# Editing a minibinder against a FeoA family protein

The target was a FeoA family protein from Methanolacinia.

Target sequence: MVLKKLCDLSAGEKGKISEFSGYQNESECMGLYPGMMIEVLTRDSSKGPCIIKTESGRMEIVMKREIASHMQVEKD

Starting binder sequence: GSEEEARRTILELLREIKRLARERGAPVTIELAEFKPSNNSVLAVEAKDEELRKEVSEILKEIAKNIDKVPGESLKEIVEEVYSQ

The two are predicted to dock like this:
């Protein structure tokens, strides 16, 4: 088990959202909750935005780094 | 400038997502969430149709290359414009 910020995951990595250090209400309004599995689909650069896929597979989210830096992910 | 070019690119890419959904007869939802107080945003696209979703994924990669150049307020205006037609 490894804890990382979402902004530090590489393309293809999966993990479970463990907690938020900010933007929790906004993230939950978008359907992102602790305990949810997500997968990073792409990263343009280590400092740029990422695209994630939710566990249903139906929603893809373009997320700026600042937002992703406030989501902690439990990576296997 | 660079921000104006990025705004135009994102607008055209979102319009392309809507056109593809219409052509396939498959629903797509584009949502923006504003994250206060930082003037940040998250752009989410839901497509239940698997084939549409694959095309949308490629378009989102291009949007991601430009999104840091556009403030959240401008992204909100762009999404509103896409839906105002």
């Amino acid at each position: 088990m490894v804890l990382k910020k979402l902004c530090d995951l590489s393309a293809g990595e999966k993990g479970k959202i463990s907690e938020f250090s900010g933007y929790q209400n906004e993230s939950e309004c978008m359907g992102l909750y602790p305990g949810m599995m997500i997968e990073v689909l792409t990263r343009d650069s280590s400092k740029g935005p990422c695209i994630i896929k939710t566990e249903s597979g139906r929603m893809e989210i373009v997320m700026k780094r600042e937002i992703a830096s406030h989501m902690q992910v439990e990576k296997d | 400038g660079s921000e104006e070019e990025a705004r135009r690119t994102i607008l055209e890419l979102l319009r392309e997502i809507k056109r593809l959904a219409r052509e396939r007869g498959a629903p797509v939802t584009i949502e923006l969430a504003e994250f206060k107080p930082s003037n940040n945003s998250v752009l989410a696209v839901e497509a239940k149709d698997e084939e549409l979703r694959k095309e949308v994924s490629e378009i989102l990669k291009e949007i991601a290359k430009n999104i840091d150049k556009v403030p959240g307020e401008s992204l909100k205006e762009i999404v509103e414009e896409v839906y105002s037609q």

All structures here were computed, and every verdict on binding came from a prediction of the interface rather than a measurement.

## Step 1: lysine in place of Arg53, phenylalanine in place of Ala64

With lysine in place of Arg53 and phenylalanine in place of Ala64, both in the binder's second helix, the modelled interaction got weaker. Arg53 had hydrogen-bonded to the backbone of target Gly57 and rested against target Arg58, whereas lysine only grazed the latter. Phenylalanine expanded alanine's contact with target Ile51 to a patch including target Thr42 and Pro49, but binder Lys61 lost its contact there. Either edit could have been responsible, and the starting design remained the running best.

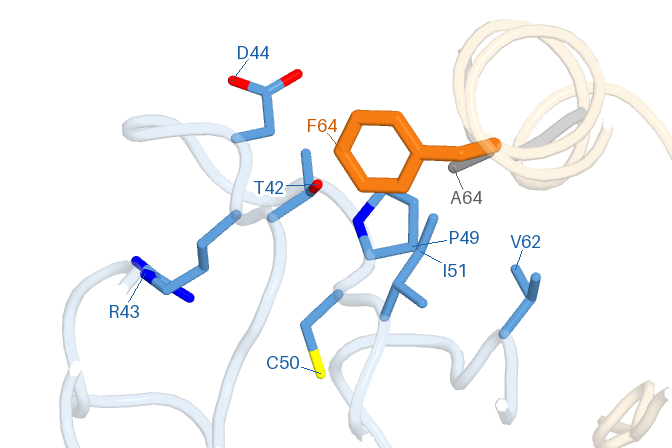
Phenylalanine in place of Ala64 near target Thr42, Pro49 and Ile51, with the old side chain gray, the new one orange and target residues blue. Dashes in these pictures mark polar contacts in a single prediction; the discussion ignores those that don't recur across predictions.

## Step 2: arginine in place of Lys48 and Lys61, isoleucine in place of Val70

Arginine in place of both Lys48 and Lys61, with isoleucine in place of Val70, was predicted to be harmless but no help. Binder position 48 still held a positive charge near target Arg58, while Arg61 added a contact with target Ile51. Position 70 kept its hydrogen bond to target Lys64, which used the binder's backbone. These conservative edits were not kept.

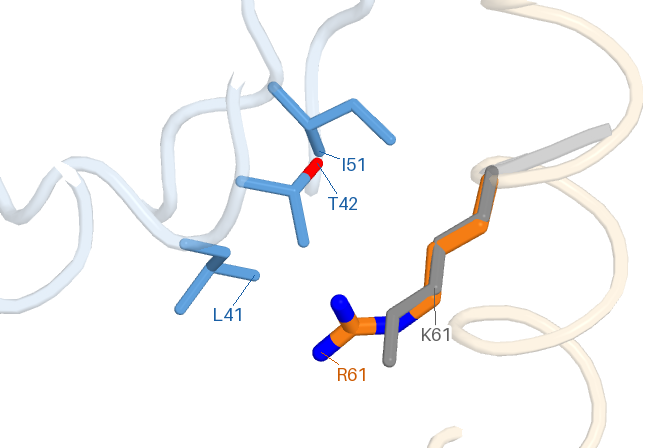
Arginine in place of Lys61, beside target Leu41, Thr42 and Ile51.

## Step 3: valine in place of Ala33

Valine in place of Ala33, in the first strand, left the modelled interaction about as strong as before. The larger side chain reached target Glu26 as well as Met30, but gains nearby came with losses, including binder Val42's contact with target Ile61. The changes may have cancelled out, and alanine stayed.

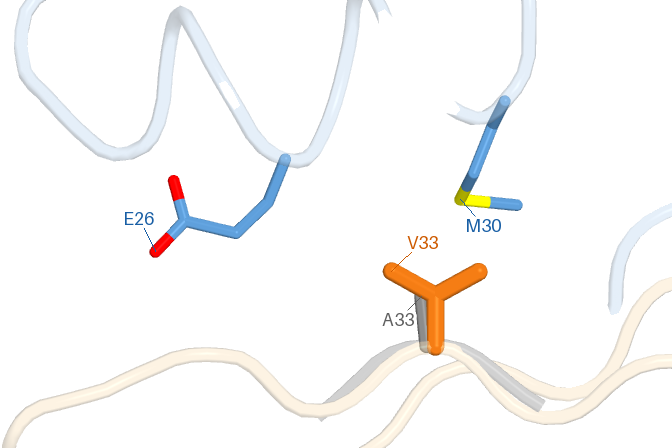
Valine in place of Ala33, with target Glu26 and Met30.

## Step 4: serine in place of Ala33, glutamate in place of Ser38

Predicted stability hardly moved with serine in place of Ala33 and glutamate in place of Ser38. Serine only brushed target Met30, and glutamate gave up the loop's hydrogen bond to target Tyr23. Binder Phe35 and Val42 picked up contact with target Met30, perhaps compensating. Neither edit was carried forward.

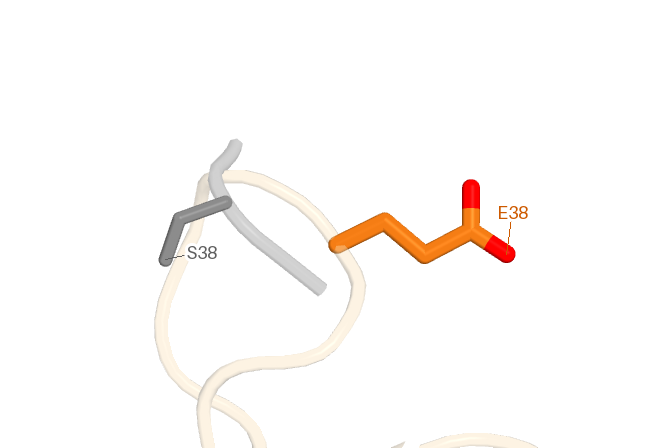
Glutamate in place of Ser38, with the old binder overlaid on the new pose and no target residue near enough to draw.

## Step 5: serine in place of Pro71

Serine in place of Pro71 was predicted to be neutral. This loop proline had scarcely reached target Lys64, and serine found no lasting partner, suggesting that the position contributed little. The running best was unchanged.

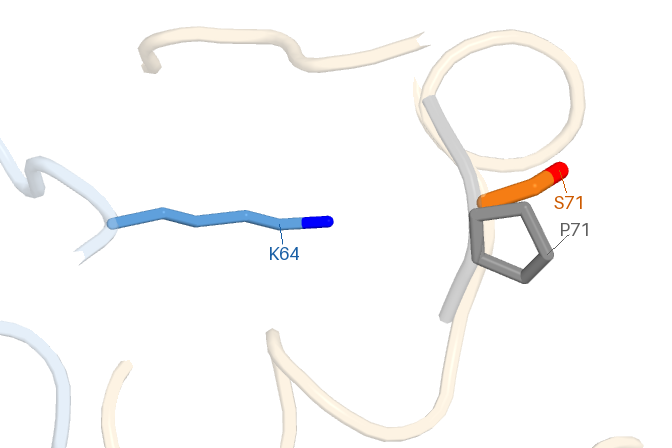
Serine in place of Pro71, near target Lys64.

## Step 6: glutamine in place of Ser38, isoleucine in place of Glu46 and Ala47

The modelled interface deteriorated with glutamine in place of Ser38 and isoleucine in place of both Glu46 and Ala47. Glutamine preserved the hydrogen bond to target Tyr23, and Ile47 preserved the backbone pairing with target Arg58. Ile46, however, lost contact with that arginine, and binder Arg53 let go of target Gly57. Removing an acid beside a positive target residue was a plausible cause, though not an isolated one. The edits were dropped.

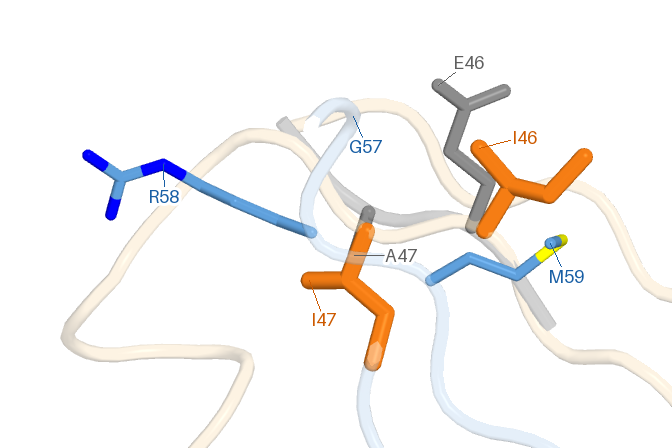
Isoleucine in place of Glu46 and Ala47, alongside target Gly57, Arg58 and Met59.

## Step 7: histidine in place of Ala44 and Asp68

Histidine in place of both Ala44 and Asp68 was predicted to destabilize the complex severely. Ala44, in the second strand, had lain against target Met59, and Asp68, in the second helix, against target Pro49. A polar ring may have fitted poorly beside the methionine, but the binder could not be placed reliably enough to tell. Both edits were discarded.

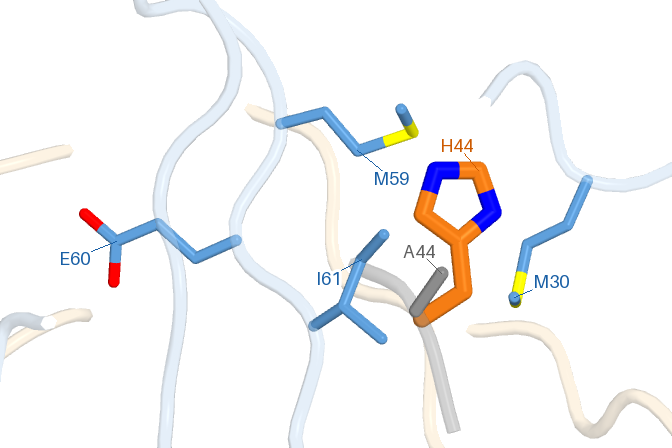
Histidine in place of Ala44, with target Met30, Met59, Glu60 and Ile61.

## Step 8: histidine in place of Val42, alanine in place of Leu43

Histidine in place of Val42 and alanine in place of Leu43 made the modelled interaction far weaker. Val42 had sat among the hydrophobic target residues Ile61, Met63 and Ile67, while Leu43 had paired backbones with target Val62. Burying a polar ring or trimming the leucine could have disturbed this strand, although no trustworthy arrangement emerged. Neither edit was kept.

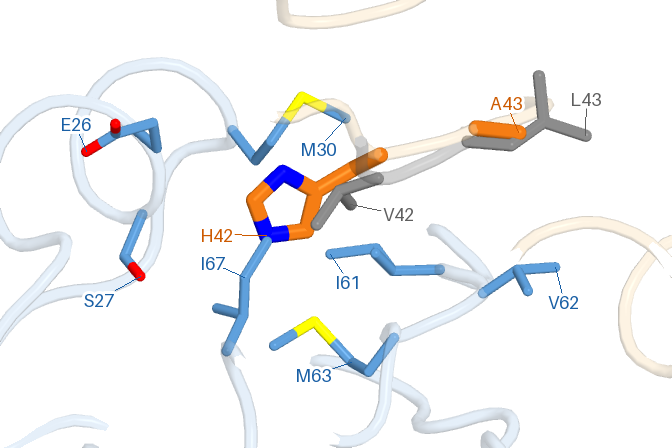
Histidine in place of Val42 and alanine in place of Leu43, near target Ile61, Val62, Met63 and Ile67.

## Step 9: asparagine in place of Ser57, tryptophan in place of Leu60

Asparagine in place of Ser57 with tryptophan in place of Leu60 was predicted to be very harmful. On the second helix, Ser57 had hydrogen-bonded to target Glu60, and Leu60 had touched target Glu60 and Val62. The new contacts were too uncertain to read, so crowding by tryptophan was only a guess. The pair was rejected.

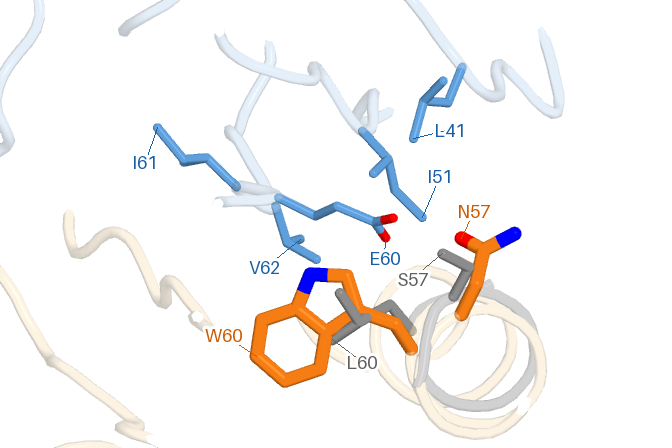
Tryptophan in place of Leu60 and asparagine in place of Ser57, with target Ile51, Glu60 and Val62.

## Step 10: phenylalanine in place of Lys36, isoleucine in place of Ala44

The modelled interface held steady with phenylalanine in place of Lys36 and isoleucine in place of Ala44. Loop position 36 gained a backbone hydrogen bond to target Glu26, and isoleucine reached target Met30 and Ile61 besides Met59. Binder Asn40 and Glu46 lost contacts, however. The extra hydrophobic packing brought no net predicted benefit, and the edits were left behind.

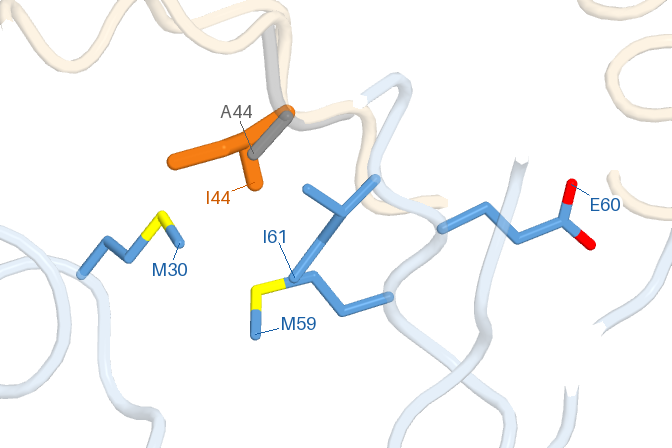
Isoleucine in place of Ala44, among target Met30, Met59 and Ile61.

## Step 11: leucine in place of Phe35, tyrosine in place of Leu60

With leucine in place of Phe35 and tyrosine in place of Leu60, the modelled interface deteriorated sharply. Phe35, in the first strand, had covered target Tyr23, Glu26, Ser27 and Ile67. The edited binder had no dependable placement. As in step 9, a large ring at binder position 60 was a suspect, but again it came with another edit. The starting design stayed.

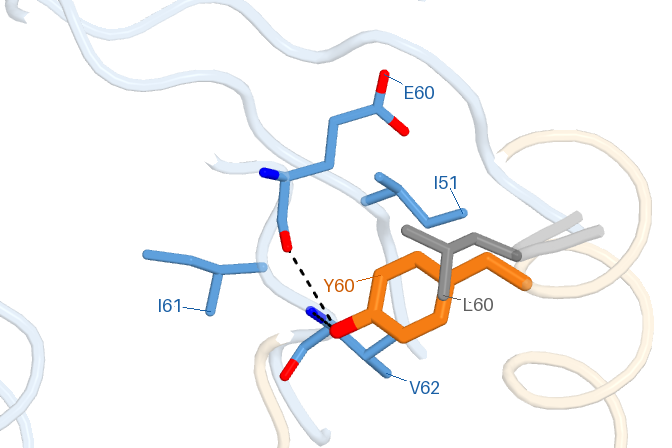
Tyrosine in place of Leu60, near target Ile51, Glu60 and Val62.

## Step 12: histidine in place of Phe35

Histidine in place of Phe35 made the modelled interaction much stronger. The smaller ring kept contact with target Tyr23 and Glu26 while leaving target Ser27 and Ile67. Nearby, binder Asn40 gained a hydrogen bond to target Tyr23, and binder Glu31 replaced Ala33 against target Met30.

A polar ring probably suited the neighbouring hydroxyl and carboxylate better than phenylalanine had. Because the edit came alone, it earned the credit, and this design became the running best.

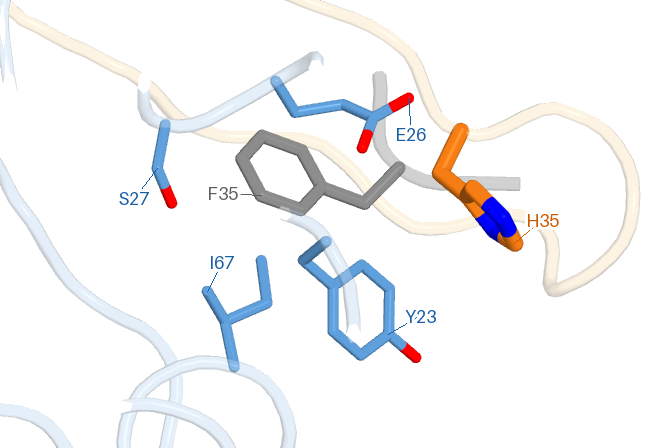
Histidine in place of Phe35, with target Tyr23, Glu26, Ser27 and Ile67.

## Step 13: glutamine in place of Val70

Glutamine in place of Val70 was predicted to destabilize the complex. The loop's backbone hydrogen bond to target Lys64 survived, so the local contacts did not explain the result. Farther away, binder Asn40 lost its bond to target Tyr23, and binder Lys48 approached the similarly charged target Arg58. Valine was retained.

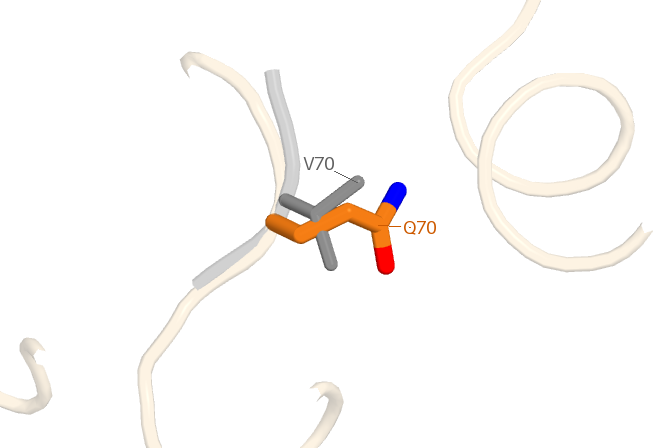
Glutamine in place of Val70, with no target residue close enough to show.

## Step 14: tyrosine in place of Val42 and Lys61, glutamine in place of Glu46

The modelled interaction got much weaker with tyrosine in place of both Val42 and Lys61 and glutamine in place of Glu46. Tyr42 spread widely and hydrogen-bonded to target Ser27 and the backbone of target Tyr23, but binder Glu31, Ala33 and Ser38 lost interactions, possibly displaced by its bulk. Gln46 lost contact with target Arg58, and Tyr61 shifted from target Thr42 to Arg43. None of these edits was kept.

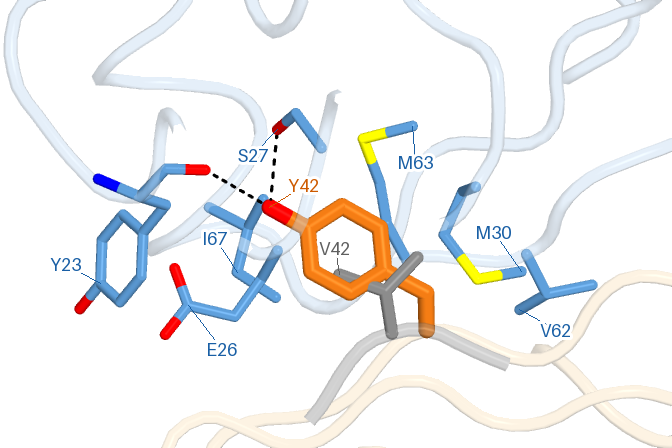
Tyrosine in place of Val42, amid target Tyr23, Ser27, Met30 and Ile67.

## Step 15: arginine in place of Glu31, leucine in place of Ala64

Arginine in place of Glu31 and leucine in place of Ala64 were together predicted to be helpful. Arginine maintained the first strand's contact with target Met30. Leucine reached beyond target Ile51 to target Thr42, Arg43, Asp44, Pro49 and Cys50, apparently filling space that alanine had left open.

Phenylalanine had reached the same patch in step 1, so coverage alone was not enough: leucine's shape or the accompanying edits may have made the difference. Both edits joined His35 in the running best.

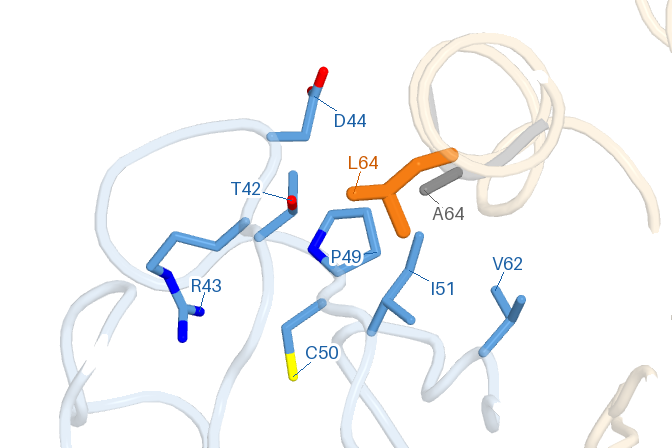
Leucine in place of Ala64, against target Thr42, Arg43, Asp44, Pro49, Cys50 and Ile51.

## Step 16: leucine in place of Ala44, phenylalanine in place of Glu46

A large loss of predicted stability followed from leucine in place of Ala44 and phenylalanine in place of Glu46. Alanine by then touched target Met30, Met59 and Ile61, and leucine lost the first of these. Phenylalanine still lay against target Arg58 but offered no opposite charge, and binder His35 slipped away from target Glu26. Since isoleucine had been tolerated at position 44, size alone seemed an incomplete explanation. The pair was dropped.

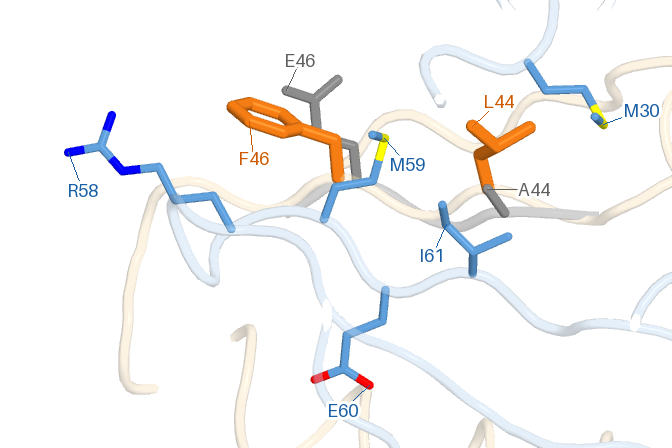
Leucine in place of Ala44 and phenylalanine in place of Glu46, with target Met30, Arg58, Met59 and Ile61.

## Step 17: histidine in place of Ser57 and Leu60

Histidine in place of both Ser57 and Leu60 was predicted to be harmful. Both rings hydrogen-bonded to target Glu60, and His60 also pressed on target Ile51 and Val62, which leucine had only skimmed in the running best. These richer contacts did not account for the decline, though burying polar groups may have carried a cost. The running best stood.

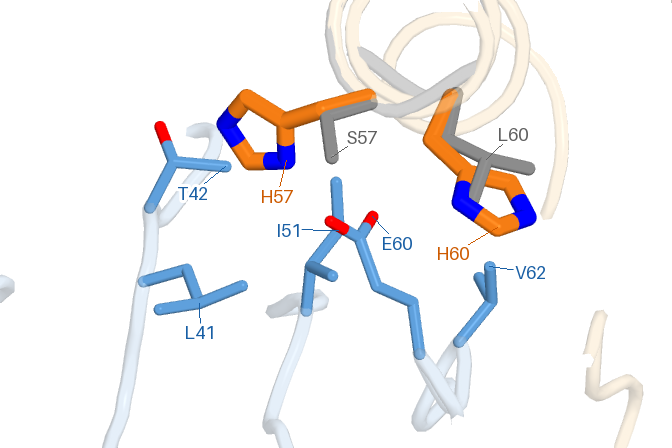
Histidine in place of Leu60 and Ser57, beside target Leu41, Ile51, Glu60 and Val62.

## Step 18: leucine in place of Val42 and Lys61

Leucine in place of both Val42 and Lys61 weakened the modelled interaction. Leu42 added contact with target Ile61 and Met63, while Leu61 left target Thr42 for target Asp44, Pro49 and Ile51. Binder Leu43, Ala44 and Glu46 each lost some packing, suggesting that the second strand sat less snugly. Neither edit was adopted.

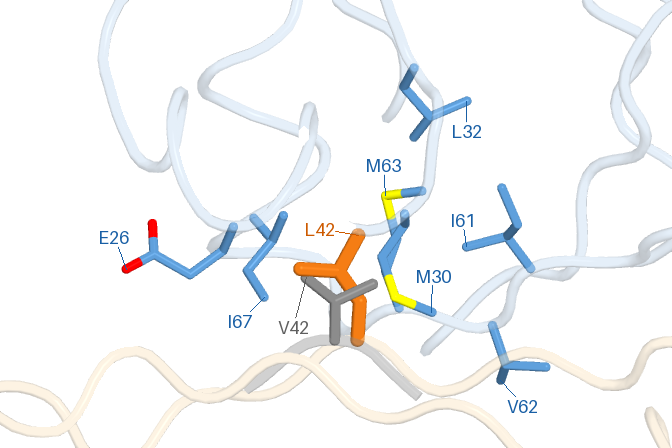
Leucine in place of Val42, near target Glu26, Met30, Ile61, Met63 and Ile67.

## Step 19: alanine in place of Ser41, methionine in place of Leu43, aspartate in place of Glu46

The modelled interface improved with alanine in place of Ser41, methionine in place of Leu43 and aspartate in place of Glu46. Position 41 remained peripheral, and Met43 kept the backbone pairing with target Val62. The shorter acid formed a salt bridge with target Arg58, although binder Ala47 lost its backbone bond to that residue. Binder Arg31 also gained a hydrogen bond to the backbone of target Cys29. The salt bridge was an appealing explanation, but was never tested alone. All three edits were kept.

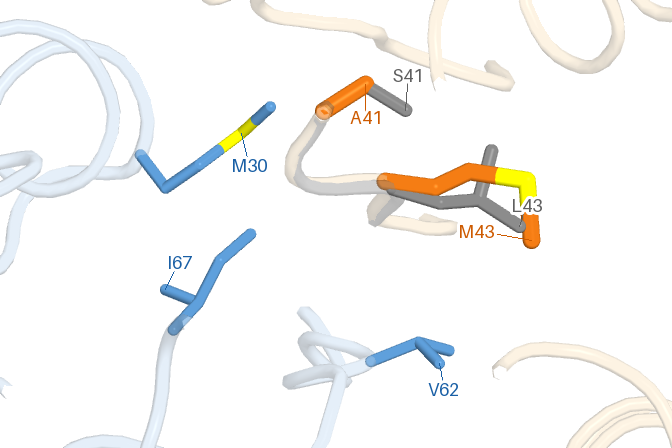
Methionine in place of Leu43 and alanine in place of Ser41, with target Met30, Val62 and Ile67.

## The final design and what the predictions favored

Step 19 gave the best design overall, carrying Arg31, His35, Ala41, Met43, Asp46 and Leu64. Its interface was modelled with confidence, and its predicted interaction was far stronger than the starting design's.

Final binder sequence: GSEEEARRTILELLREIKRLARERGAPVTIRLAEHKPSNNAVMAVDAKDEELRKEVSEILKEILKNIDKVPGESLKEIVEEVYSQ

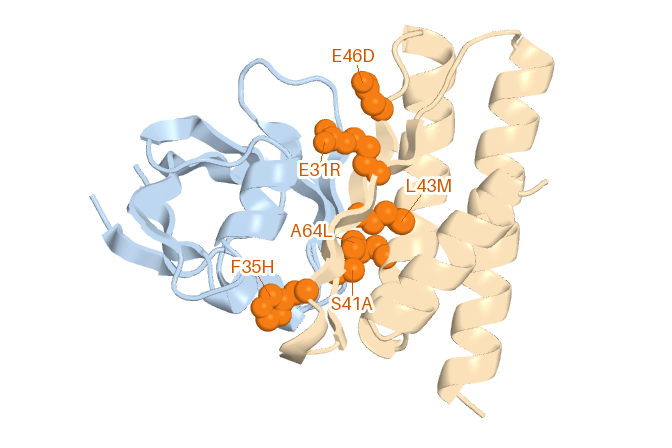
The whole final complex, with the target pale blue, the binder pale orange and side chains that differ from the start as orange spheres.

The predictions favored a binder whose second strand paired, through the backbones of positions 43 and 45, with target Val62 and Glu60. Along that strand they favored compact hydrophobic residues, Val42 and Ala44, against the patch around target Met30, and an acid at position 46 beside target Arg58.

The clearest preference was for histidine at binder position 35, against target Tyr23 and Glu26. On the second helix, the best model placed Leu64 over target Pro49 and Ile51, an edit that arrived together with Arg31. It also retained a small hydrogen-bonding Ser57 and an aliphatic Leu60 next to target Glu60.

The predictions argued against rings at binder position 60, larger residues at 42 and loss of the acid at 46, although all of that evidence came from combined edits. Added contacts were a poor guide by themselves, since several side chains touched more of the target while the modelled interaction got weaker.